The binder covered a largely nonpolar stretch of its target, where leucine, valine, isoleucine and proline side chains lay across strands and loops, with serines and an aspartate around the edges. The target was a dUTPase-like domain-containing protein from the three-toed box turtle, Terrapene carolina triunguis, and the binder was a helical minibinder of 86 residues. All structures and binding changes described here came from computation, not from experiment.

Target sequence: LPCGPATSPRPKAAPLSMHDVPAATRGSAGIDLVNQENMDITLPGEVFLMPSQIQGPLPEGMVGLVLPRSSASKQGLFVVPGVVDSDYGGVIHDQLWSHLPKQLFQGDAWAQLILVKPESICINAIF

Starting binder: SARREFRRFFLVLSALVKIFDPEEALEYAKNYAEYFASQTKSEKLKKAAKKLLKKFKEFLEKKSPDPIEELQKTFKEIEKIFEEDQ

Predicted complex (target, then binder):
């Protein structure tokens, strides 16, 4: 039925709720969004949705910014910025695209989630 | 509300400055602003976002020493237009 080249499939774990995510990884301003699937970008410029390991909702009163990790563009991978409302209950996805065909692998991270309080406009406190 | 959406637009632009070199930050901001404008029918919100993006570009091109602080001041000034609608 569905076919496709088998990759080294890893069992998908249930997505983590925001309460289960460890404190932000050291060296980044946000929470890395880890690819949950292998995916081939075959149509340059087309946006692909990559599920991450994180499921909403976000902590009350917070907004999530889905943004690229700083090295992504240097590796030819681009992330469409996204905004996630605090009450969104689904799996957080990155929107990824590339100028060239590219293989994306489960376990890699191209985007990050940055939580902000929208009433606070002091962005420096986030980083 | 339009005010809330404008604040979110500001937050994305601010985060881009922290993540990227100025040239990349501006390119992402311009693309995001086009997407943002396509998602709203509010002409007031479109004008506010365009104005903030223009200032964002100016601060980055002039190599302001603290472009996020300048952007924040500009955001607060522009945000006042949404107070008049209430």
């Amino acid at each position: 039925l569905p076919c496709g080249p088998a990759t080294s499939p890893r069992p998908k774990a249930a997505p983590l709720s925001m309460h289960d995510v460890p404190a932000a990884t050291r060296g980044s301003a946000g929470i890395d969004l880890v690819n949950q699937e292998n995916m081939d970008i075959t149509l340059p410029g087309e946006v692909f949705l990559m599920p991450s390991q994180i499921q909403g909702p976000l902590p009350e009163g917070m907004v999530g910014l889905v943004l690229p990790r700083s090295s992504a563009s240097k590796q030819g991978l681009f992330v469409v910025p996204g905004v996630v409302d605090s009450d969104y209950g689904g799996v957080i996805h990155d929107q990824l695209w590339s100028h060239l065909p590219k293989q994306l692998f489960q376990g890699d991270a191209w985007a990050q989630l940055i939580l902000v309080k929208p009433e606070s406009i002091c962005i420096n406190a986030i980083f | 509300s339009a005010r809330r959406e404008f604040r979110r637009f500001f937050l994305v632009l601010s985060a881009l400055v922290k993540i990227f070199d100025p040239e990349e930050a501006l390119e992402y901001a311009k693309n995001y602003a086009e997407y943002f404008a396509s998602q709203t029918k509010s002409e007031k919100l479109k004008k506010a976002a365009k104005k903030l993006l223009k200032k964002f570009k100016e601060f980055l091109e002039k190599k302001s020493p603290d472009p996020i602080e300048e952007l924040q001041k500009t955001f607060k000034e522009i945000e006042k237009i949404f107070e008049e609608d209430q």

The binder's first helix lay against the target's L67, P81, V83, D85 and P118. Its second helix met the target's P68, S73 and P81, and its fourth reached I121 and I123. Each trial applied one or two swaps to the best design so far and was compared with it.

## Trial 1: K46R

K46R, in the binder's third helix, left predicted binding about the same. Neither lysine nor arginine made steady contact with the target, so the swap merely exchanged positive side chains away from the interface. It was not kept.

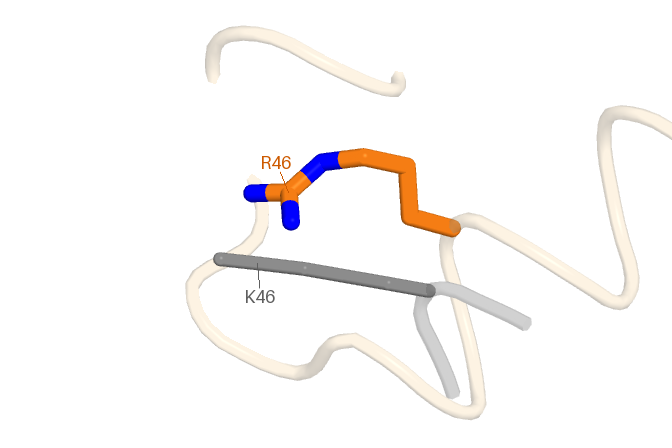
K46R is shown with the old side chain in gray and the new one in orange; target residues, blue in these close-ups, are too distant to appear here. Throughout, dashed lines are the polar contacts of just the one model drawn; only those that persist from model to model count as bonds in the text.

## Trial 2: L11M

In the first helix, L11M brought no appreciable predicted change. Leucine had rested on the target's P118, whereas methionine only grazed V63, L65, V116 and P118. This nonpolar patch seemed to accept either greasy side chain, and leucine stayed.

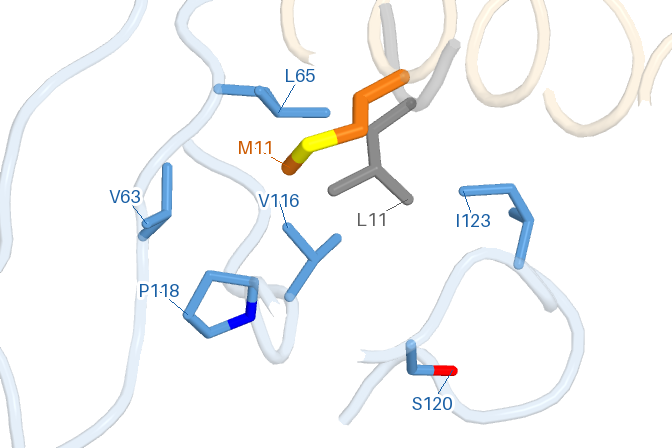
L11M is shown with the target's V63, L65, V116 and P118.

## Trial 3: Y28F

Y28F, in the second helix, was predicted to be neutral. Phenylalanine retained tyrosine's contact with the target's P68 and also leaned on S73. The hydroxyl apparently contributed little in this design, and the swap was set aside.

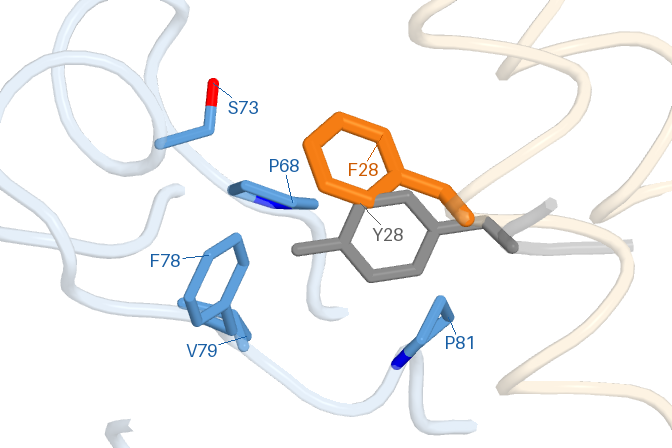
Y28F is shown with the target's P68, S73, F78 and P81.

## Trial 4: E24P

Predicted binding held steady with E24P, early in the second helix. Glutamate's hydrogen bond to the target's S73 disappeared, and proline made no lasting contact. Exposed hydrogen bonds compete with water, which may be why this one was dispensable. Glutamate remained.

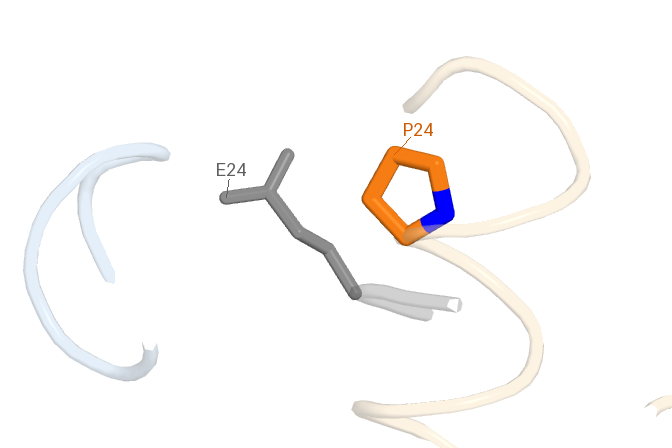
E24P is shown with the old binder laid onto the new pose and no target residue near enough to draw.

## Trial 5: Y32F

Y32F, further along the second helix, was predicted to weaken binding greatly. Tyrosine had lain against the target's P81, but the variant could not be placed reliably on the target. Phenylalanine lacks only the hydroxyl, and no hydrogen bond to the target had been evident, so the contacts did not explain the loss. Tyrosine was retained.

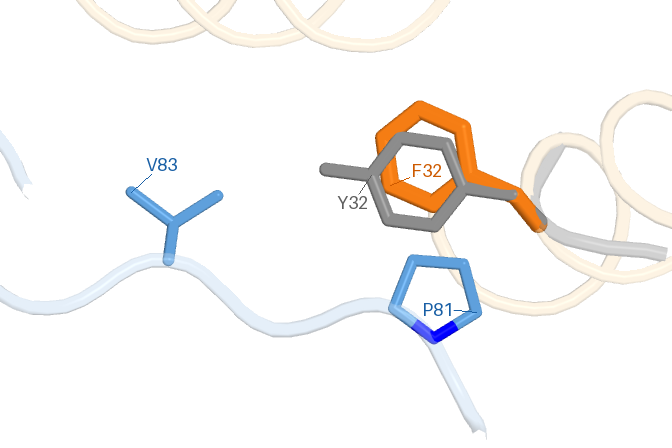
Y32F is shown near the target's P81 and V83, with the variant laid onto the earlier design's pose.

## Trial 6: I19V

I19V, at the end of the first helix, made little difference to predicted binding. Isoleucine had nestled against the target's L67, I114 and F127, while the shorter valine just brushed L67, Q112 and I114. The binder's K18 picked up a contact with the target's I123. Close packing at position 19 seemed optional, and the swap was not adopted.

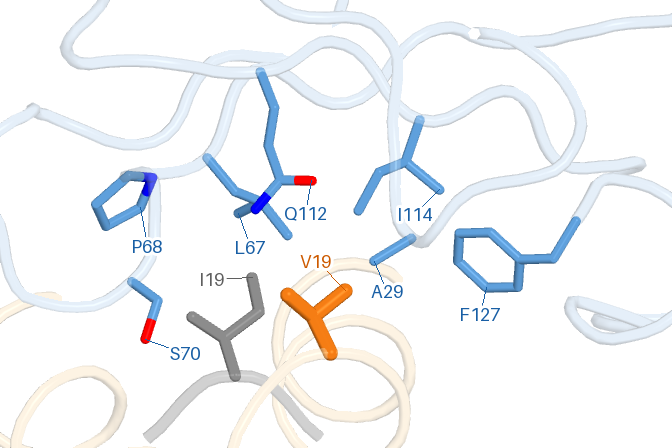
I19V is shown with the target's L67, Q112, I114 and F127.

## Trial 7: L11R

With L11R came a large predicted loss. Leucine's contact with the target's P118 gave way to a complex with no dependable arrangement. Since methionine had been tolerated, the likely problem was pushing a bulky, charged group into a nonpolar patch. The swap was discarded.

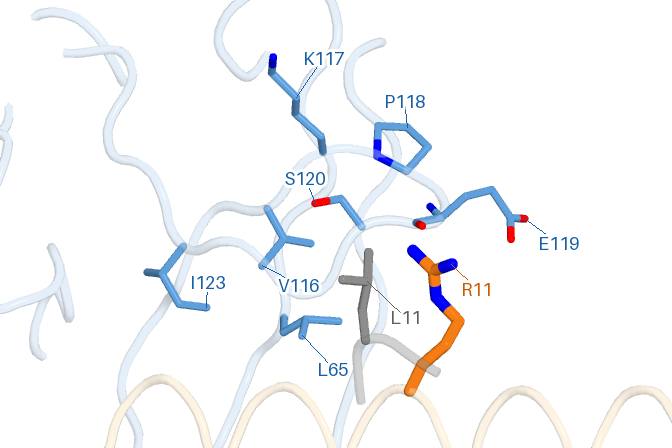
L11R is shown with the target's L65, V116, P118 and I123.

## Trial 8: L16R

L16R, also in the first helix, was predicted to diminish binding sharply. Leucine had made only glancing contact with the target's L67, yet the variant had no convincing binding pose. Arginine may have been hard to bury there, or may have disturbed the binder's own packing. Leucine stayed.

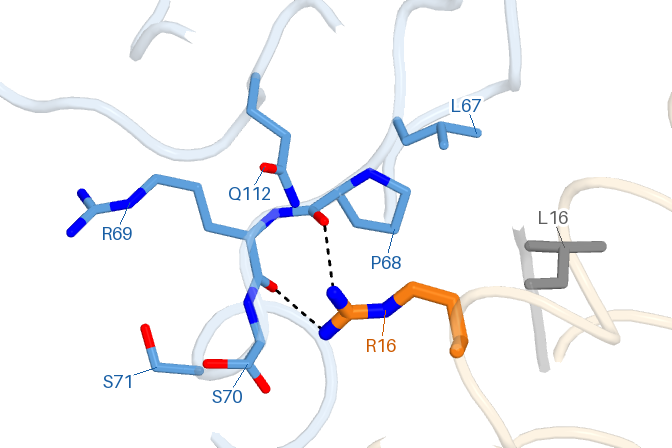
L16R is shown with the target's L67, P68, R69 and S70.

## Trial 9: I19N

I19N produced neither a clear predicted gain nor a loss. Asparagine only skimmed the target's L67 and I114, and both it and the binder's K18 lost touch with F127. The binder's R8 gained a hydrogen bond to the backbone of the target's V83. Like valine, this small polar residue suggested that position 19 was forgiving. It was not carried forward.

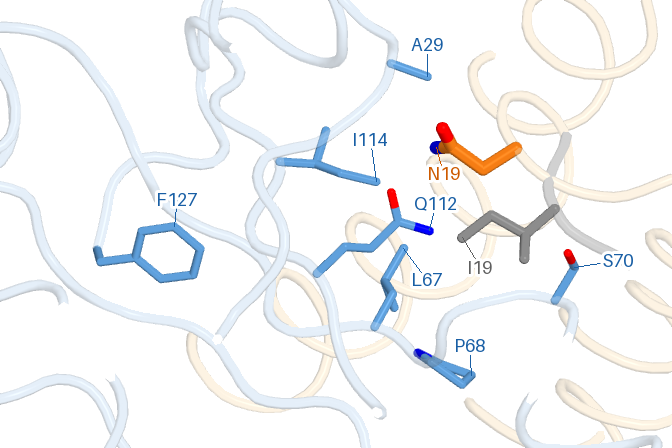
I19N is shown with the target's L67, I114 and F127.

## Trial 10: R7Q and V12E

Together, R7Q and V12E in the first helix were predicted to weaken binding severely. Arginine had grazed the target's P118 and valine had sat on P81, but the variant found no reliable pose. Burying glutamate against proline was a plausible cause, although the paired swaps could not be judged separately. Both were dropped.

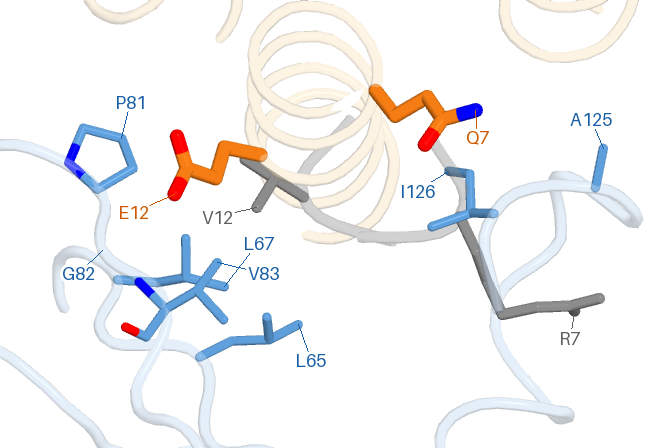
R7Q and V12E are shown with the target's L65, L67, P81 and V83.

## Trial 11: N31R

N31R, in the second helix, was predicted to boost binding. Asparagine had made no steady contact, whereas arginine reached the target's F78 and W97, and the binder's Y28 also settled against F78. Arginine's length and flat, positive tip suit aromatic rings, which probably accounted for the gain. This became the best design so far.

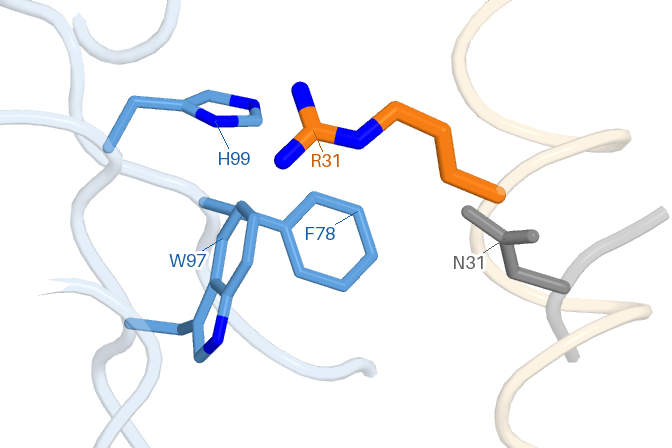
N31R is shown with the target's F78, W97 and H99.

## Trial 12: R4D

R4D, near the start of the first helix, gave a predicted loss. In the best design so far, arginine formed a salt bridge with the target's D85, while aspartate made no steady contact. Replacing an attraction with a like charge was the probable cost, so arginine was kept.

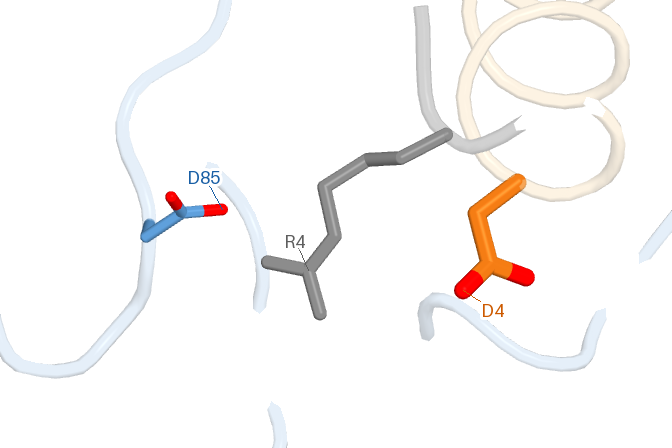
R4D is shown with the target's D85.

## Trial 13: Y28W

Y28W was predicted to diminish binding. Tyrosine by now lay against the target's P68, F78 and P81 and hydrogen-bonded to the backbone of V79. Tryptophan touched P68, S73, F78 and V79 but lacked that bond. The binder's I19 gained contact with the target's I114, while its R31 lost W97. The larger ring may have fitted awkwardly, and it was rejected.

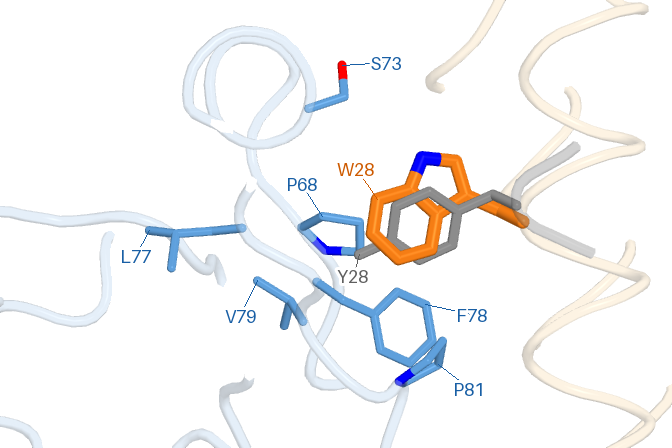
Y28W is shown with the target's P68, S73, F78 and V79.

## Trial 14: Y32G

A predicted loss followed Y32G. Glycine hardly reached the target's P81, where the ring had rested. The binder's Y28 also lost its hydrogen bond to the target's V79, and its R31 left F78. Tyrosine may have steadied its neighbors, and it stayed. Still, the contacts did not explain why removing the whole side chain cost less than phenylalanine had in the starting design.

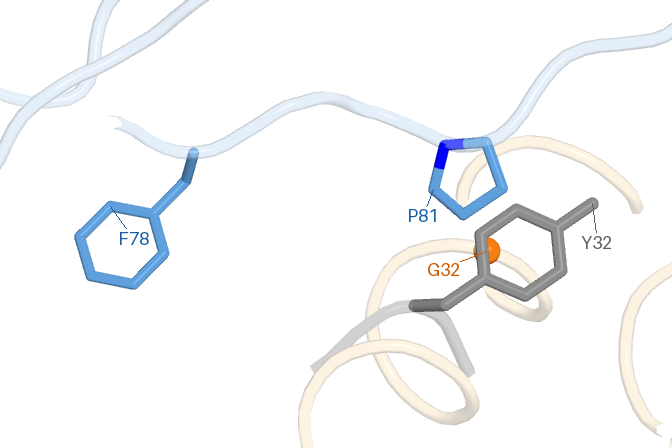
Y32G is shown with the target's F78 and P81.

## Trial 15: L11T

L11T was predicted to weaken binding. Leucine in this design lightly touched the target's L65 and S120, and threonine actually sat more closely on L65. Elsewhere, however, the binder's K18 lost a hydrogen bond to the target's N124, and its F20 and Q72 lost packing against the target's S70 and I121, respectively. A short, polar, branched residue may have shifted the helix. Leucine was retained.

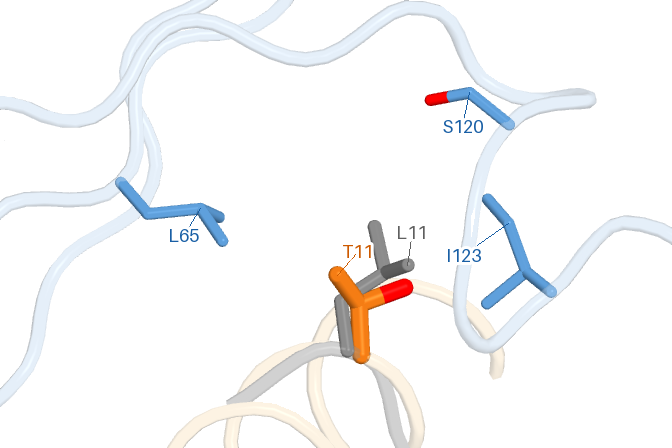
L11T is shown with the target's L65, S120 and I123.

## Trial 16: Y28E

Y28E was predicted to strengthen binding. Glutamate gave up tyrosine's packing and its bond to the target's V79, only brushing P68 and S73. The binder's E24 traded its hydrogen bond to the target's S73 for a salt bridge with K74. The binder's I19 and F20 gained contacts with the target's I114 and R69, respectively, while its R31 lost W97.

Glutamate's own contacts did not explain the gain, though removing the ring may have let the binder settle differently. The variant became the best design so far.

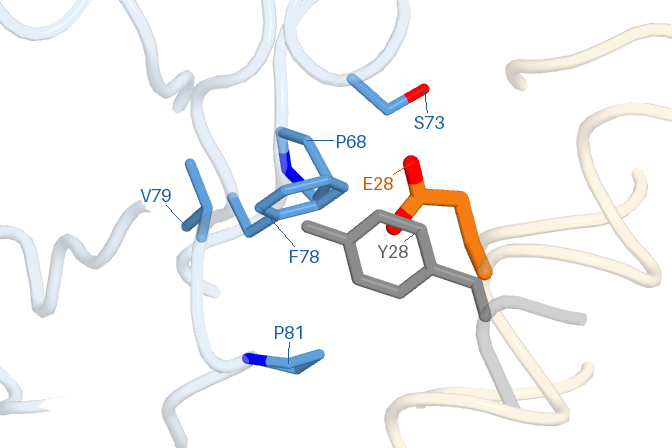
Y28E is shown with the target's P68, S73, F78, V79 and P81.

## Trial 17: R31E

The predicted loss from R31E was large. Arginine had lain on the target's F78, whereas glutamate scarcely met F78 or W97. A shorter, negative side chain is a poor partner for electron-rich ring faces, an interpretation consistent with arginine's earlier advantage over asparagine. Arginine stayed.

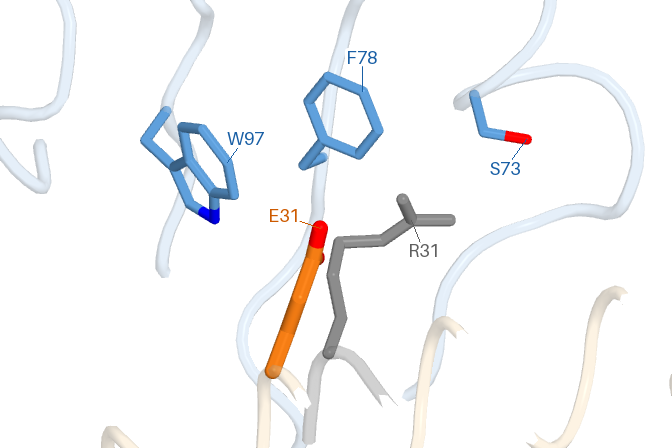
R31E is shown with the target's S73, F78 and W97.

## Trial 18: R8D and L16M

R8D and L16M, both in the first helix, together gave a predicted gain. Aspartate kept arginine's packing on the target's V83 but surrendered its backbone hydrogen bond there and its salt bridge with D85. Methionine grazed the target's P81 as well as L67, which leucine had brushed.

Elsewhere, the binder's L11 settled on the target's L65, and its E24 packed against and hydrogen-bonded to the target's S70. The binder's F20 and E24 lost their contacts with the target's R69 and K74, respectively. A small repositioning may have outweighed the losses, but neither swap could be credited alone. Both entered the best design so far.

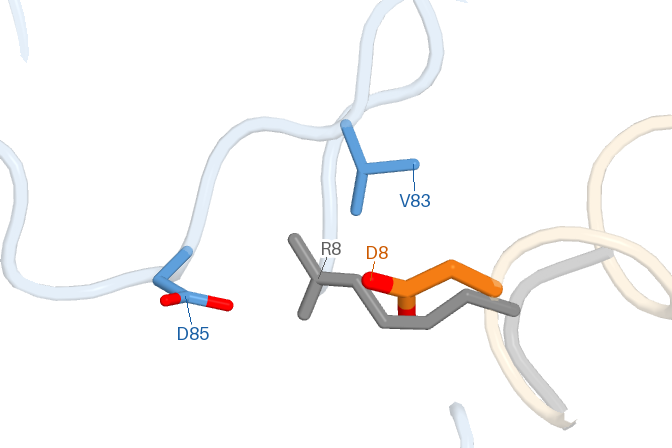
R8D is shown with the target's V83 and D85.

## Trial 19: V12I

V12I left predicted binding essentially unchanged. Valine had rested on the target's P81, and isoleucine extended to L65, L67 and V83 too. The binder's M16 and I68 gained packing on the target's L67 and I123, respectively, while its E24 lost packing on S70. Broader contact brought no evident benefit, so valine remained.

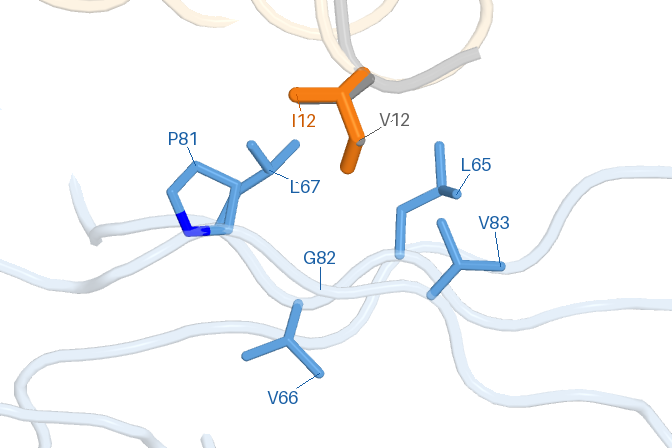
V12I is shown with the target's L65, L67, P81 and V83.

## The resulting design

The best design overall came from trial 18 and carried R8D, L16M, Y28E and N31R. It was predicted to bind far more strongly than the starting binder, with a confidently modelled interface.

Final binder: SARREFRDFFLVLSAMVKIFDPEEALEEAKRYAEYFASQTKSEKLKKAAKKLLKKFKEFLEKKSPDPIEELQKTFKEIEKIFEEDQ

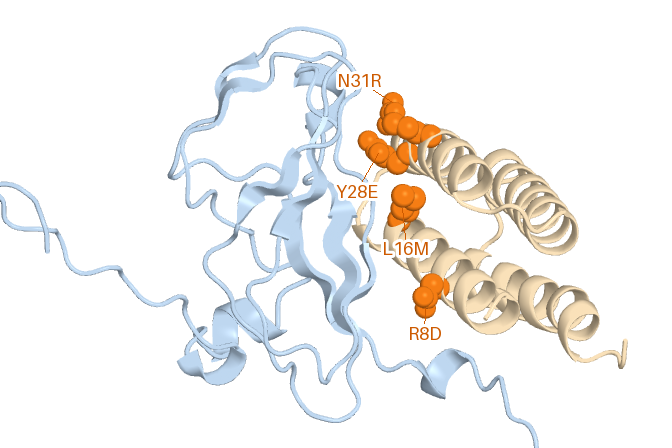
The final complex is shown with the target in pale blue, the binder in pale orange and the side chains that differ from the start as orange spheres.

## What this target wants

The predictions favored a nonpolar face on the binder's first helix, over the target's L65, L67 and P81: leucine or methionine at 11, valine or isoleucine at 12, and leucine or methionine at 16. In the second helix, they favored arginine at 31 against the target's F78, tyrosine at 32 against P81, and glutamate over an aromatic ring at 28. The binder's R4 was worth keeping opposite the target's D85, whereas the salt bridge from position 8 could be given up when R8D came with L16M.

Binder positions 19, 24 and 46 tolerated the swaps tried. The binder's F20, Y35 and fourth helix also met the target in the final model, but were not tested.

The predictions argued against arginine at binder positions 11 or 16, threonine at 11, a negative charge at 4 or 31, tryptophan at 28, phenylalanine or glycine at 32, and the pairing of R7Q with V12E. Throughout, more contacts did not reliably mean stronger predicted binding.